# A nanobody against a streptococcal glycosyltransferase

The target is a putative glycosyltransferase from Streptococcus, possibly just one domain of it. The site is a strand with its neighboring helices and loops. All structures and binding effects here come from computation, not experiment.

Target: MENELISIIVPIYNVENYLRQCLDSILNQTYQNFECLLINDGSPDNSADICREYVEKDSRFKYFEKENGGVSSARNLGIERSGGGRTLRLLTQMIG

Starting nanobody: QVQLQESGGGLVQAGGSLRLSCAASGRTSSLRAMGWFRKAPGKEREFVAAIRKKGGTTYYADSVKGRFAFSRDNAKNTVYLQMNSLKPEDTAVYYCVASSIFYYGYGDEEYYKYWGQGTQVTVSS

Predicted complex (target, then binder):
């Protein structure tokens, strides 16, 4: 059983139709010691409400929202706010 | 950057009311949260209230719930803290705070980048 924290950074912009599928796959993964940073990059859709659902159901999900600045700015915020995880994952291909 | 200016502090008798104002200027479109902290003599700074830009949801410290109401002007230049049923324990310097990021750790003072100068509220018995 690994004890290393994995920080998963999920940049979010205009992806409400795909977001639940992405977050469900993260929630159901077999590795348990993770944090998932949901970075809402000023998304104009209902992504914020979807994120709130996951944050409320599981404390490993953490939500941040900022003014739109592009995927690199969202990734940088996620890195800045990570809990010191040694492994970072960016899920841009699953979002938009 | 963002500048915050508090006003509306003063001396009031216990049971009374005050309305604090915080005017924001500068790059205010980037803000995602605003709030209030307070510093009483001999105590550490403590969270009072926060408001999320998206949806306008308000959050309160347990010690002020039901007595304080946080609101914002529809023009979004100014936020207000209506303080009712004031007690001597509410005596403090009140600081307006703001962040370009909203997250559910709104009670953590280190996450607010912008701080006003503070306004004194004194509640006499």
């Amino acid at each position: 059983m690994e004890n290393e924290l994995i920080s998963i950074i999920v940049p979010i912009y205009n992806v409400e139709n795909y977001l639940r599928q992405c977050l469900d796959s993260i929630l159901n993964q077999t590795y348990q010691n993770f944090e998932c940073l949901l970075i809402n990059d000023g998304s104009p859709d209902n992504s914020a409400d979807i994120c709130r659902e996951y944050v409320e159901k599981d404390s490993r999900f953490k939500y941040f929202e900022k003014e739109n600045g592009g995927v690199s700015s969202a990734r940088n915020l996620g890195i800045e706010r990570s809990g010191g995880g040694r492994t970072l994952r960016l899920l841009t291909q699953m979002i938009g | 950057q963002v500048q915050l200016q508090e006003s509306g502090g003063g001396l009031v008798q216990a049971g009374g009311s005050l309305r604090l104002s915080c005017a924001a200027s500068g790059r205010t479109s980037s803000l995602r949260a605003m709030g209030w902290f307070r510093k009483a003599p001999g105590k550490e700074r403590e969270f009072v209230a926060a408001i999320r830009k998206k949806g306008g949801t308000t959050y309160y410290a347990d010690s002020v719930k039901g007595r304080f109401a946080f609101s914002r002007d529809n023009a979004k230049n100014t936020v207000y803290l209506q303080m009712n049923s004031l007690k001597p324990e509410d005596t403090a310097v009140y600081y307006c705070v703001a962040s370009s990021i909203f997250y559910y750790g709104y009670g953590d003072e280190e996450y607010y980048k912008y701080w006003g100068q503070g306004t004194q509220v004194t509640v006499s018995s």

Numbering is sequential along each chain, not by an antibody scheme. Each step makes substitutions in the working design, the best nanobody so far.

## The strand and the helix beside it

Step 1 combines R52K, K54R and Y104E. The binder's Arg52 forms a salt bridge with target Glu65, Lys54 rests against Ala48 and Glu65, and Tyr104 against Tyr63. Do these substitutions tighten or loosen the modelled complex?

Prediction: They loosen it greatly, leaving no reliable placement. A shorter cation or a lost aromatic ring could be responsible.

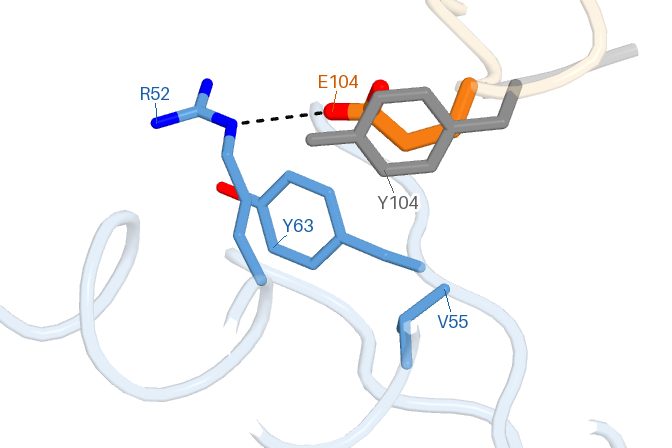
Y104E near target Arg52, Val55 and Tyr63, with the old side chain gray, the new one orange and the target blue. In every panel, a dashed line is a polar contact in that particular model; the discussion ignores those that don't recur across predictions.

Step 2 brings S30G, F102L and Y111S. Binder Ser30 grazes target Glu67, Phe102 lies against Glu65 with a hydrogen bond between their backbones, and Tyr111 leans on Arg81. Does this improve or spoil predicted binding?

Prediction: It spoils it badly, and the docking becomes uncertain. All three side chains shrink, but their effects cannot be separated.

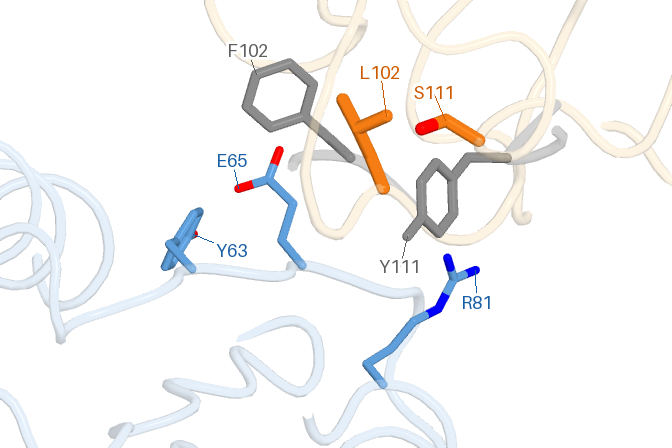
F102L and Y111S overlaid on the earlier pose, near target Tyr63, Glu65 and Arg81.

Step 3 is Y103R, where the binder's tyrosine packs against target Phe64. Is this an improvement on the working design?

Prediction: No, a long way backward, with no dependable pose. A positive charge probably suits Phe64 poorly, especially with target Arg81 nearby.

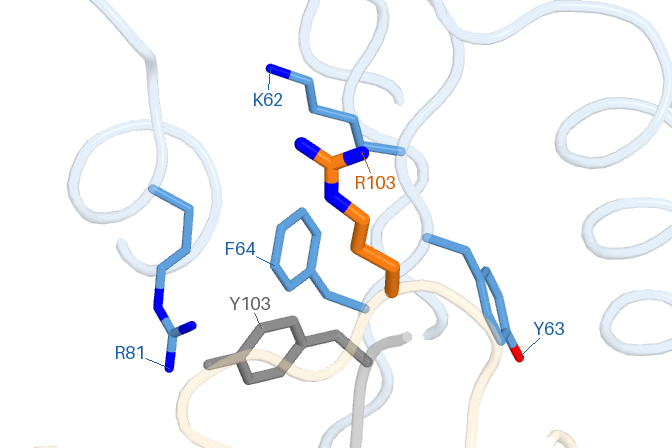
Y103R near target Phe64 and Arg81.

Step 4 joins K54S, F102L and Y111W. Binder Lys54 touches target Ala48 and Glu65, Phe102 holds Glu65, and Tyr111 meets Arg81. Is this a stronger or weaker candidate?

Prediction: Much weaker, with no clear placement. F102L again appears in a loss, though never on its own.

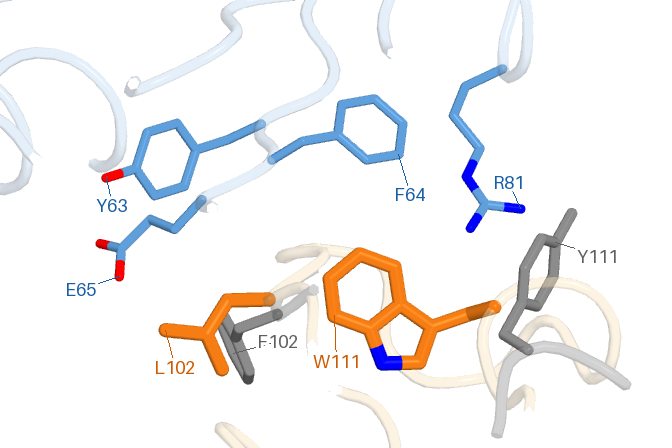
F102L and Y111W near target Tyr63, Phe64, Glu65 and Arg81.

Step 5 makes Y111E, replacing the binder ring that leans on target Arg81. Does the modelled complex tighten or loosen?

Prediction: It tightens, and Y111E is carried forward. Glu111 forms a salt bridge with Arg81, so an opposite charge seems to serve this arginine better than a ring does.

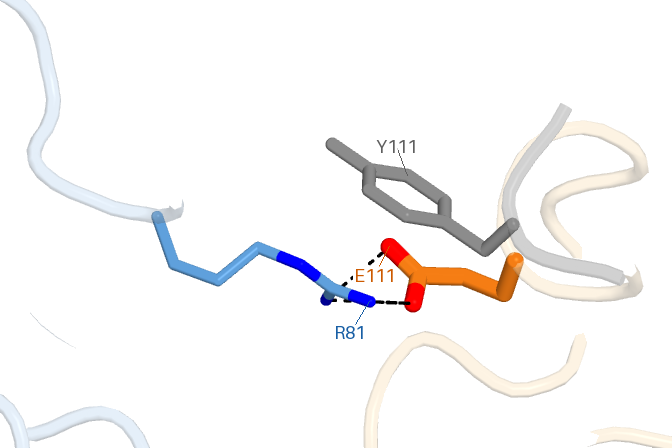
Y111E beside target Arg81.

## The loops and acidic rim

Step 6 pairs R32V with K54R. Binder Arg32 lies along target Lys66 and Glu67, and Lys54 along Ala48 and Glu65. Is predicted binding improved or spoiled?

Prediction: Badly spoiled. Val32 reaches only Lys66, while Arg54 merely brushes Gly42, Ser43, Pro44 and Glu65. New packing of binder Phe102 on Tyr63 and Tyr104 on Val55 does not compensate. Losing a long cation beside Glu67 is one plausible cause.

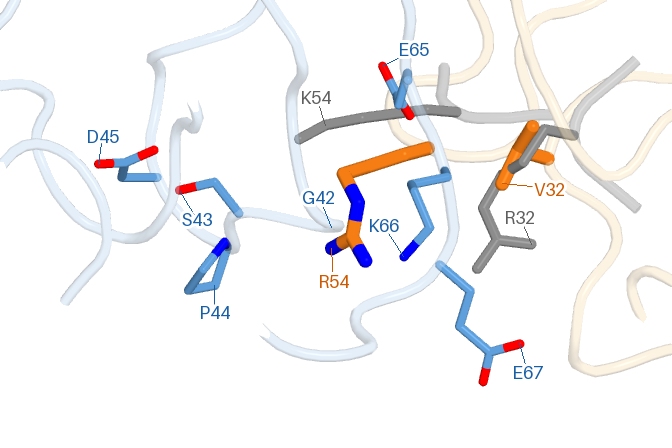
K54R and R32V near target Gly42 to Asp45 and Glu65 to Glu67.

Step 7 tries R32F with F102L. Binder Arg32 contacts target Lys66 and Glu67, and Phe102 shares its backbone hydrogen bond with Glu65. Does this improve on the working design?

Prediction: No, it falls far behind and cannot be placed reliably. Both replacements for Arg32 remove its charge, but each comes with another substitution.

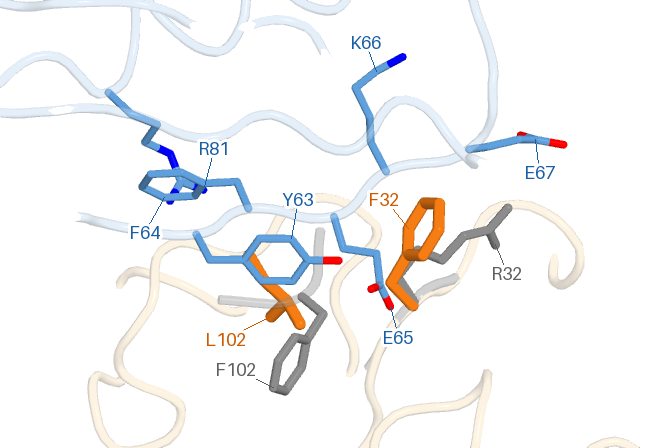
R32F and F102L overlaid on the earlier pose, near target Tyr63 to Glu67.

Step 8 combines K54R and G107D. Binder Lys54 rests on target Ala48 and Glu65, while Gly107 has no lasting contact. A stronger candidate or a weaker one?

Prediction: Stronger, and both substitutions are kept. Arg54 retains those contacts and adds a salt bridge to target Asp49, while Asp107 makes no steady contact. The bridge is a likely contributor, though this step cannot divide the credit. It also shifts suspicion in step 6 toward R32V.

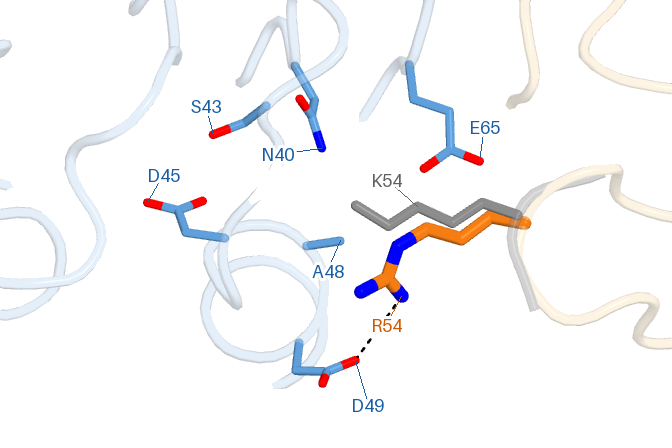
K54R near target Ala48, Asp49 and Glu65.

Step 9 is S30N, at the binder serine that just reaches target Glu67. Does the modelled complex tighten or loosen?

Prediction: It loosens. Asn30 packs against Glu67, but binder Arg27 loses its salt bridge to that residue. A neutral contact apparently makes a poor exchange for a charge pair.

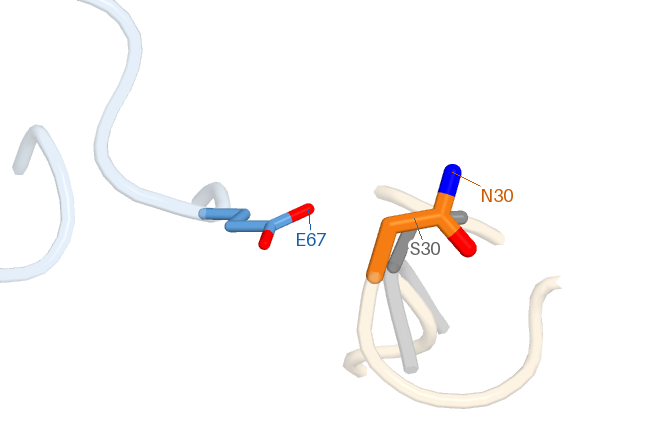
S30N beside target Glu67.

## CDR3 and its surroundings

Step 10 makes E109S, at a binder glutamate with no steady target contact. Does it improve or spoil predicted binding?

Prediction: It seems to do neither, and the working design stays. Ser109 also makes no lasting contact, which probably explains the indifference.

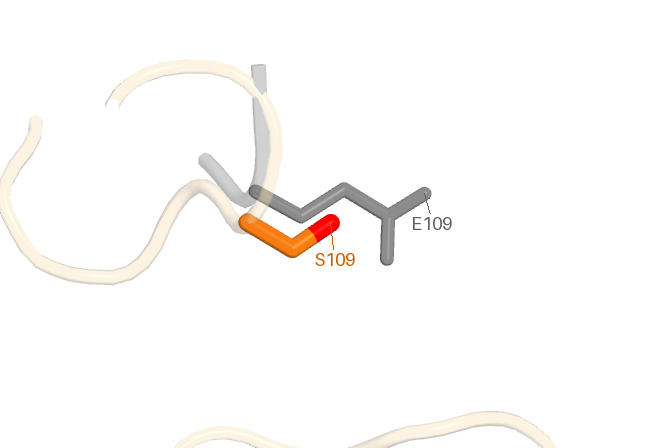
E109S, with no target residue close enough to draw.

Step 11 pairs Y103V with E110K. Binder Tyr103 lies against target Phe64, and Glu110 has no regular partner. Is this an improvement?

Prediction: No, a large setback, without a trustworthy pose. Either the smaller side chain or the charge reversal could matter.

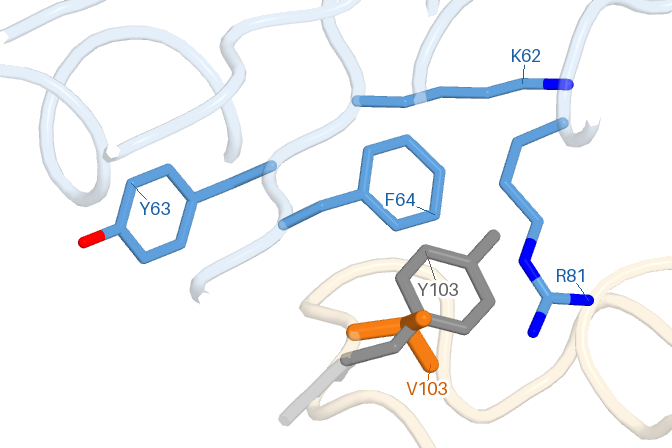
Y103V near target Phe64 and Arg81.

Step 12 takes Y103V alone, again removing the binder ring that meets target Phe64. Stronger or weaker?

Prediction: Much weaker, and again the placement is uncertain. In this background valine is enough to cause the loss, perhaps by covering less of Phe64.

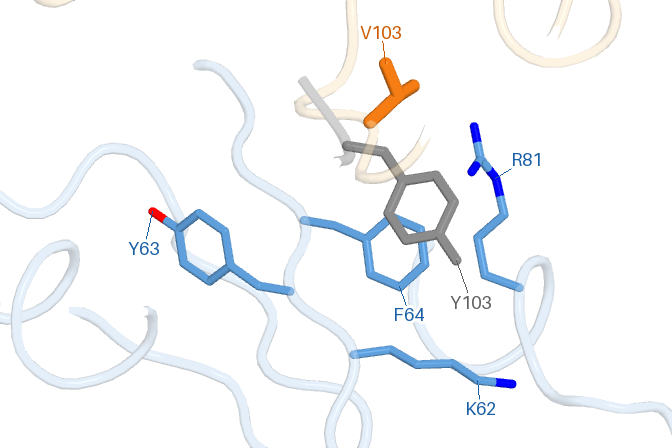
Y103V overlaid on the earlier pose, near target Phe64 and Arg81.

Step 13 brings S100G, Y104T and E111D. Binder Ser100 skims target Glu65, Lys66 and Glu67, Tyr104 packs against target Arg52 and Tyr63, and Glu111 pairs with Arg81. Does the modelled complex tighten or loosen?

Prediction: It loosens greatly. Gly100 keeps the light contacts and Asp111 keeps the salt bridge. Thr104 still touches Tyr63, adding a backbone hydrogen bond, but loses target Arg52. Binder Arg54 gains a hydrogen bond to the Asp45 backbone. Lost aromatic packing or a floppier loop may outweigh these gains.

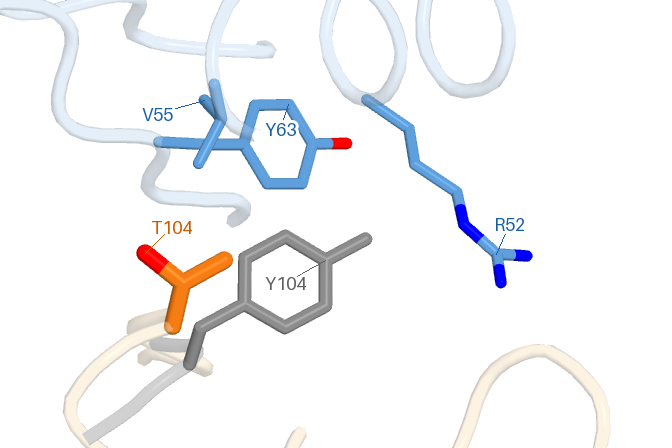
Y104T near target Arg52, Val55 and Tyr63.

Step 14 is F102R. The binder's phenylalanine rests on target Glu65, their backbones hydrogen-bonded. Is predicted binding improved or spoiled?

Prediction: Severely spoiled, with no settled pose. Although arginine could pair with glutamate, the ring may be needed to seat the loop against the strand.

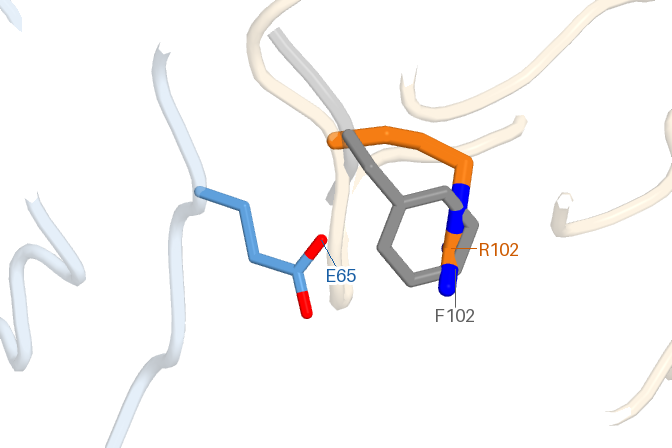
F102R beside target Glu65.

Step 15 combines K53M, Y103V and E110K. Binder Tyr103 packs against target Phe64, while Lys53 and Glu110 have no steady contacts. Does this improve on the working design?

Prediction: Yes, and all three are carried forward. Val103 contacts Phe64, binder Phe102 gains Tyr63, and Arg54 loses Ala48. Only K53M distinguishes this from step 11, so it makes the difference in this combination. Yet neither Met53 nor Lys110 steadily touches the target, and the contacts do not explain the reversal.

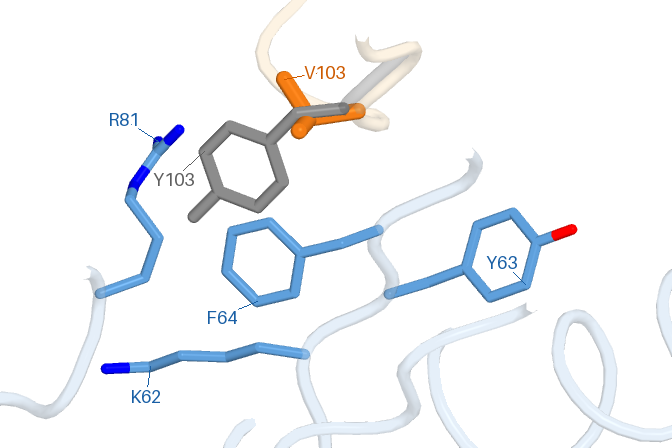
Y103V near target Lys62, Tyr63, Phe64 and Arg81.

Step 16 makes I101M, where the binder's isoleucine nestles against target Phe64 and Leu77. A stronger or weaker candidate?

Prediction: Far weaker, with no convincing placement. Methionine is also hydrophobic, so isoleucine's compact, branched shape probably matters.

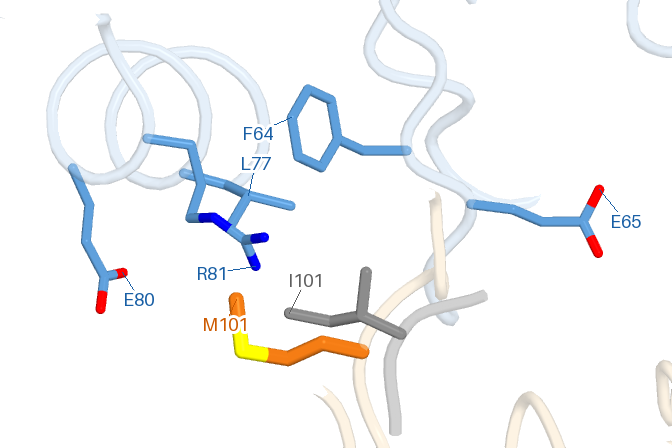
I101M overlaid on the earlier pose, near target Phe64 and Leu77.

Step 17 joins S30D, I101K and F102V. Binder Ser30 grazes target Glu67, Ile101 meets Phe64 and Leu77, and Phe102 packs against Tyr63 while bonding to the Glu65 backbone. Does the modelled complex tighten or loosen?

Prediction: It loosens sharply, and no pose is dependable. An acid beside Glu67, a charge on the hydrophobic patch and a missing ring could each contribute.

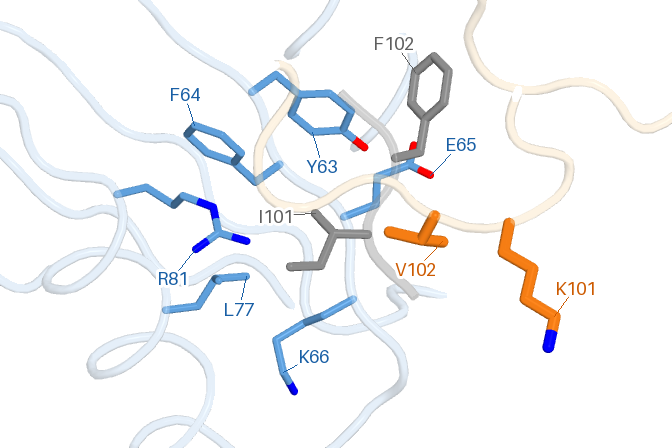
F102V and I101K near target Tyr63, Phe64, Glu65 and Leu77.

Step 18 pairs V103Y with G105Y. Binder Val103 touches target Phe64, and Gly105 has no steady contact. Is predicted binding improved or spoiled?

Prediction: Badly spoiled. Tyr103 still packs against Phe64, Tyr105 brushes Ser59, and binder Tyr104 gains Val55 and a backbone hydrogen bond with Tyr63. These contacts do not explain the loss. Since Tyr103 served earlier designs, the loop may need glycine's flexibility at 105, though that is untested alone.

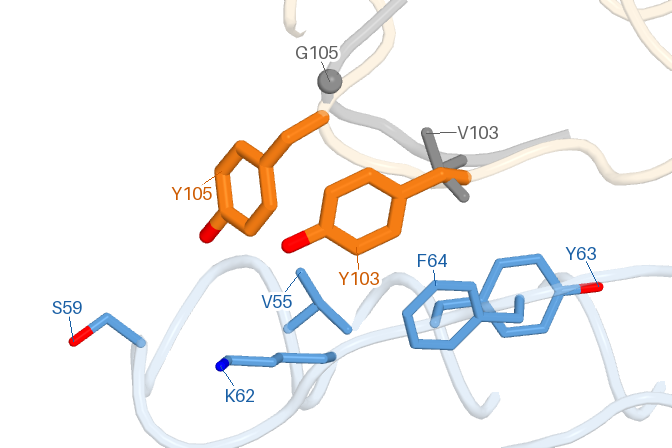
V103Y and G105Y near target Val55, Ser59, Tyr63 and Phe64.

## The whole interface

The best design comes from step 15 and carries K53M, K54R, Y103V, G107D, E110K and Y111E. It is predicted to bind far better than the start, with a confidently modelled interface.

Final nanobody: QVQLQESGGGLVQAGGSLRLSCAASGRTSSLRAMGWFRKAPGKEREFVAAIRMRGGTTYYADSVKGRFAFSRDNAKNTVYLQMNSLKPEDTAVYYCVASSIFVYGYDDEKEYKYWGQGTQVTVSS

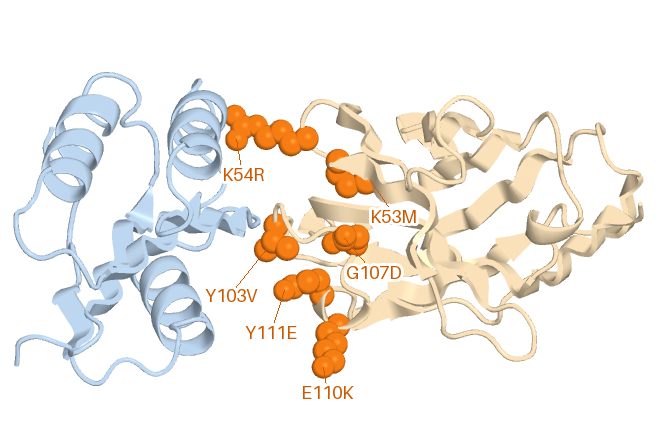
The final complex, with the target pale blue, the binder pale orange and the changed side chains as orange spheres.

The predictions favor a hydrophobic CDR3 laid along the target's strand. That means branched Ile101 against Phe64 and Leu77, aromatic Phe102 against Tyr63 with its backbone bonded to Glu65, and Tyr104 against target Arg52 and Tyr63. Position 103 covers Phe64 with tyrosine or valine, but valine succeeds only alongside K53M and E110K.

Around this core, they favor complementary charges: binder Glu111 opposite Arg81, Arg52 opposite Glu65, and Arg27 opposite Glu67, with Arg32 along Lys66 and Glu67. Binder Arg54 ends up hydrogen-bonded to the Ser43 backbone.

They disfavor arginine at binder positions 102 and 103, methionine at 101, and asparagine at 30, which costs a salt bridge. Replacing Arg32 or Gly105 also looks risky, though that evidence comes only from combined substitutions.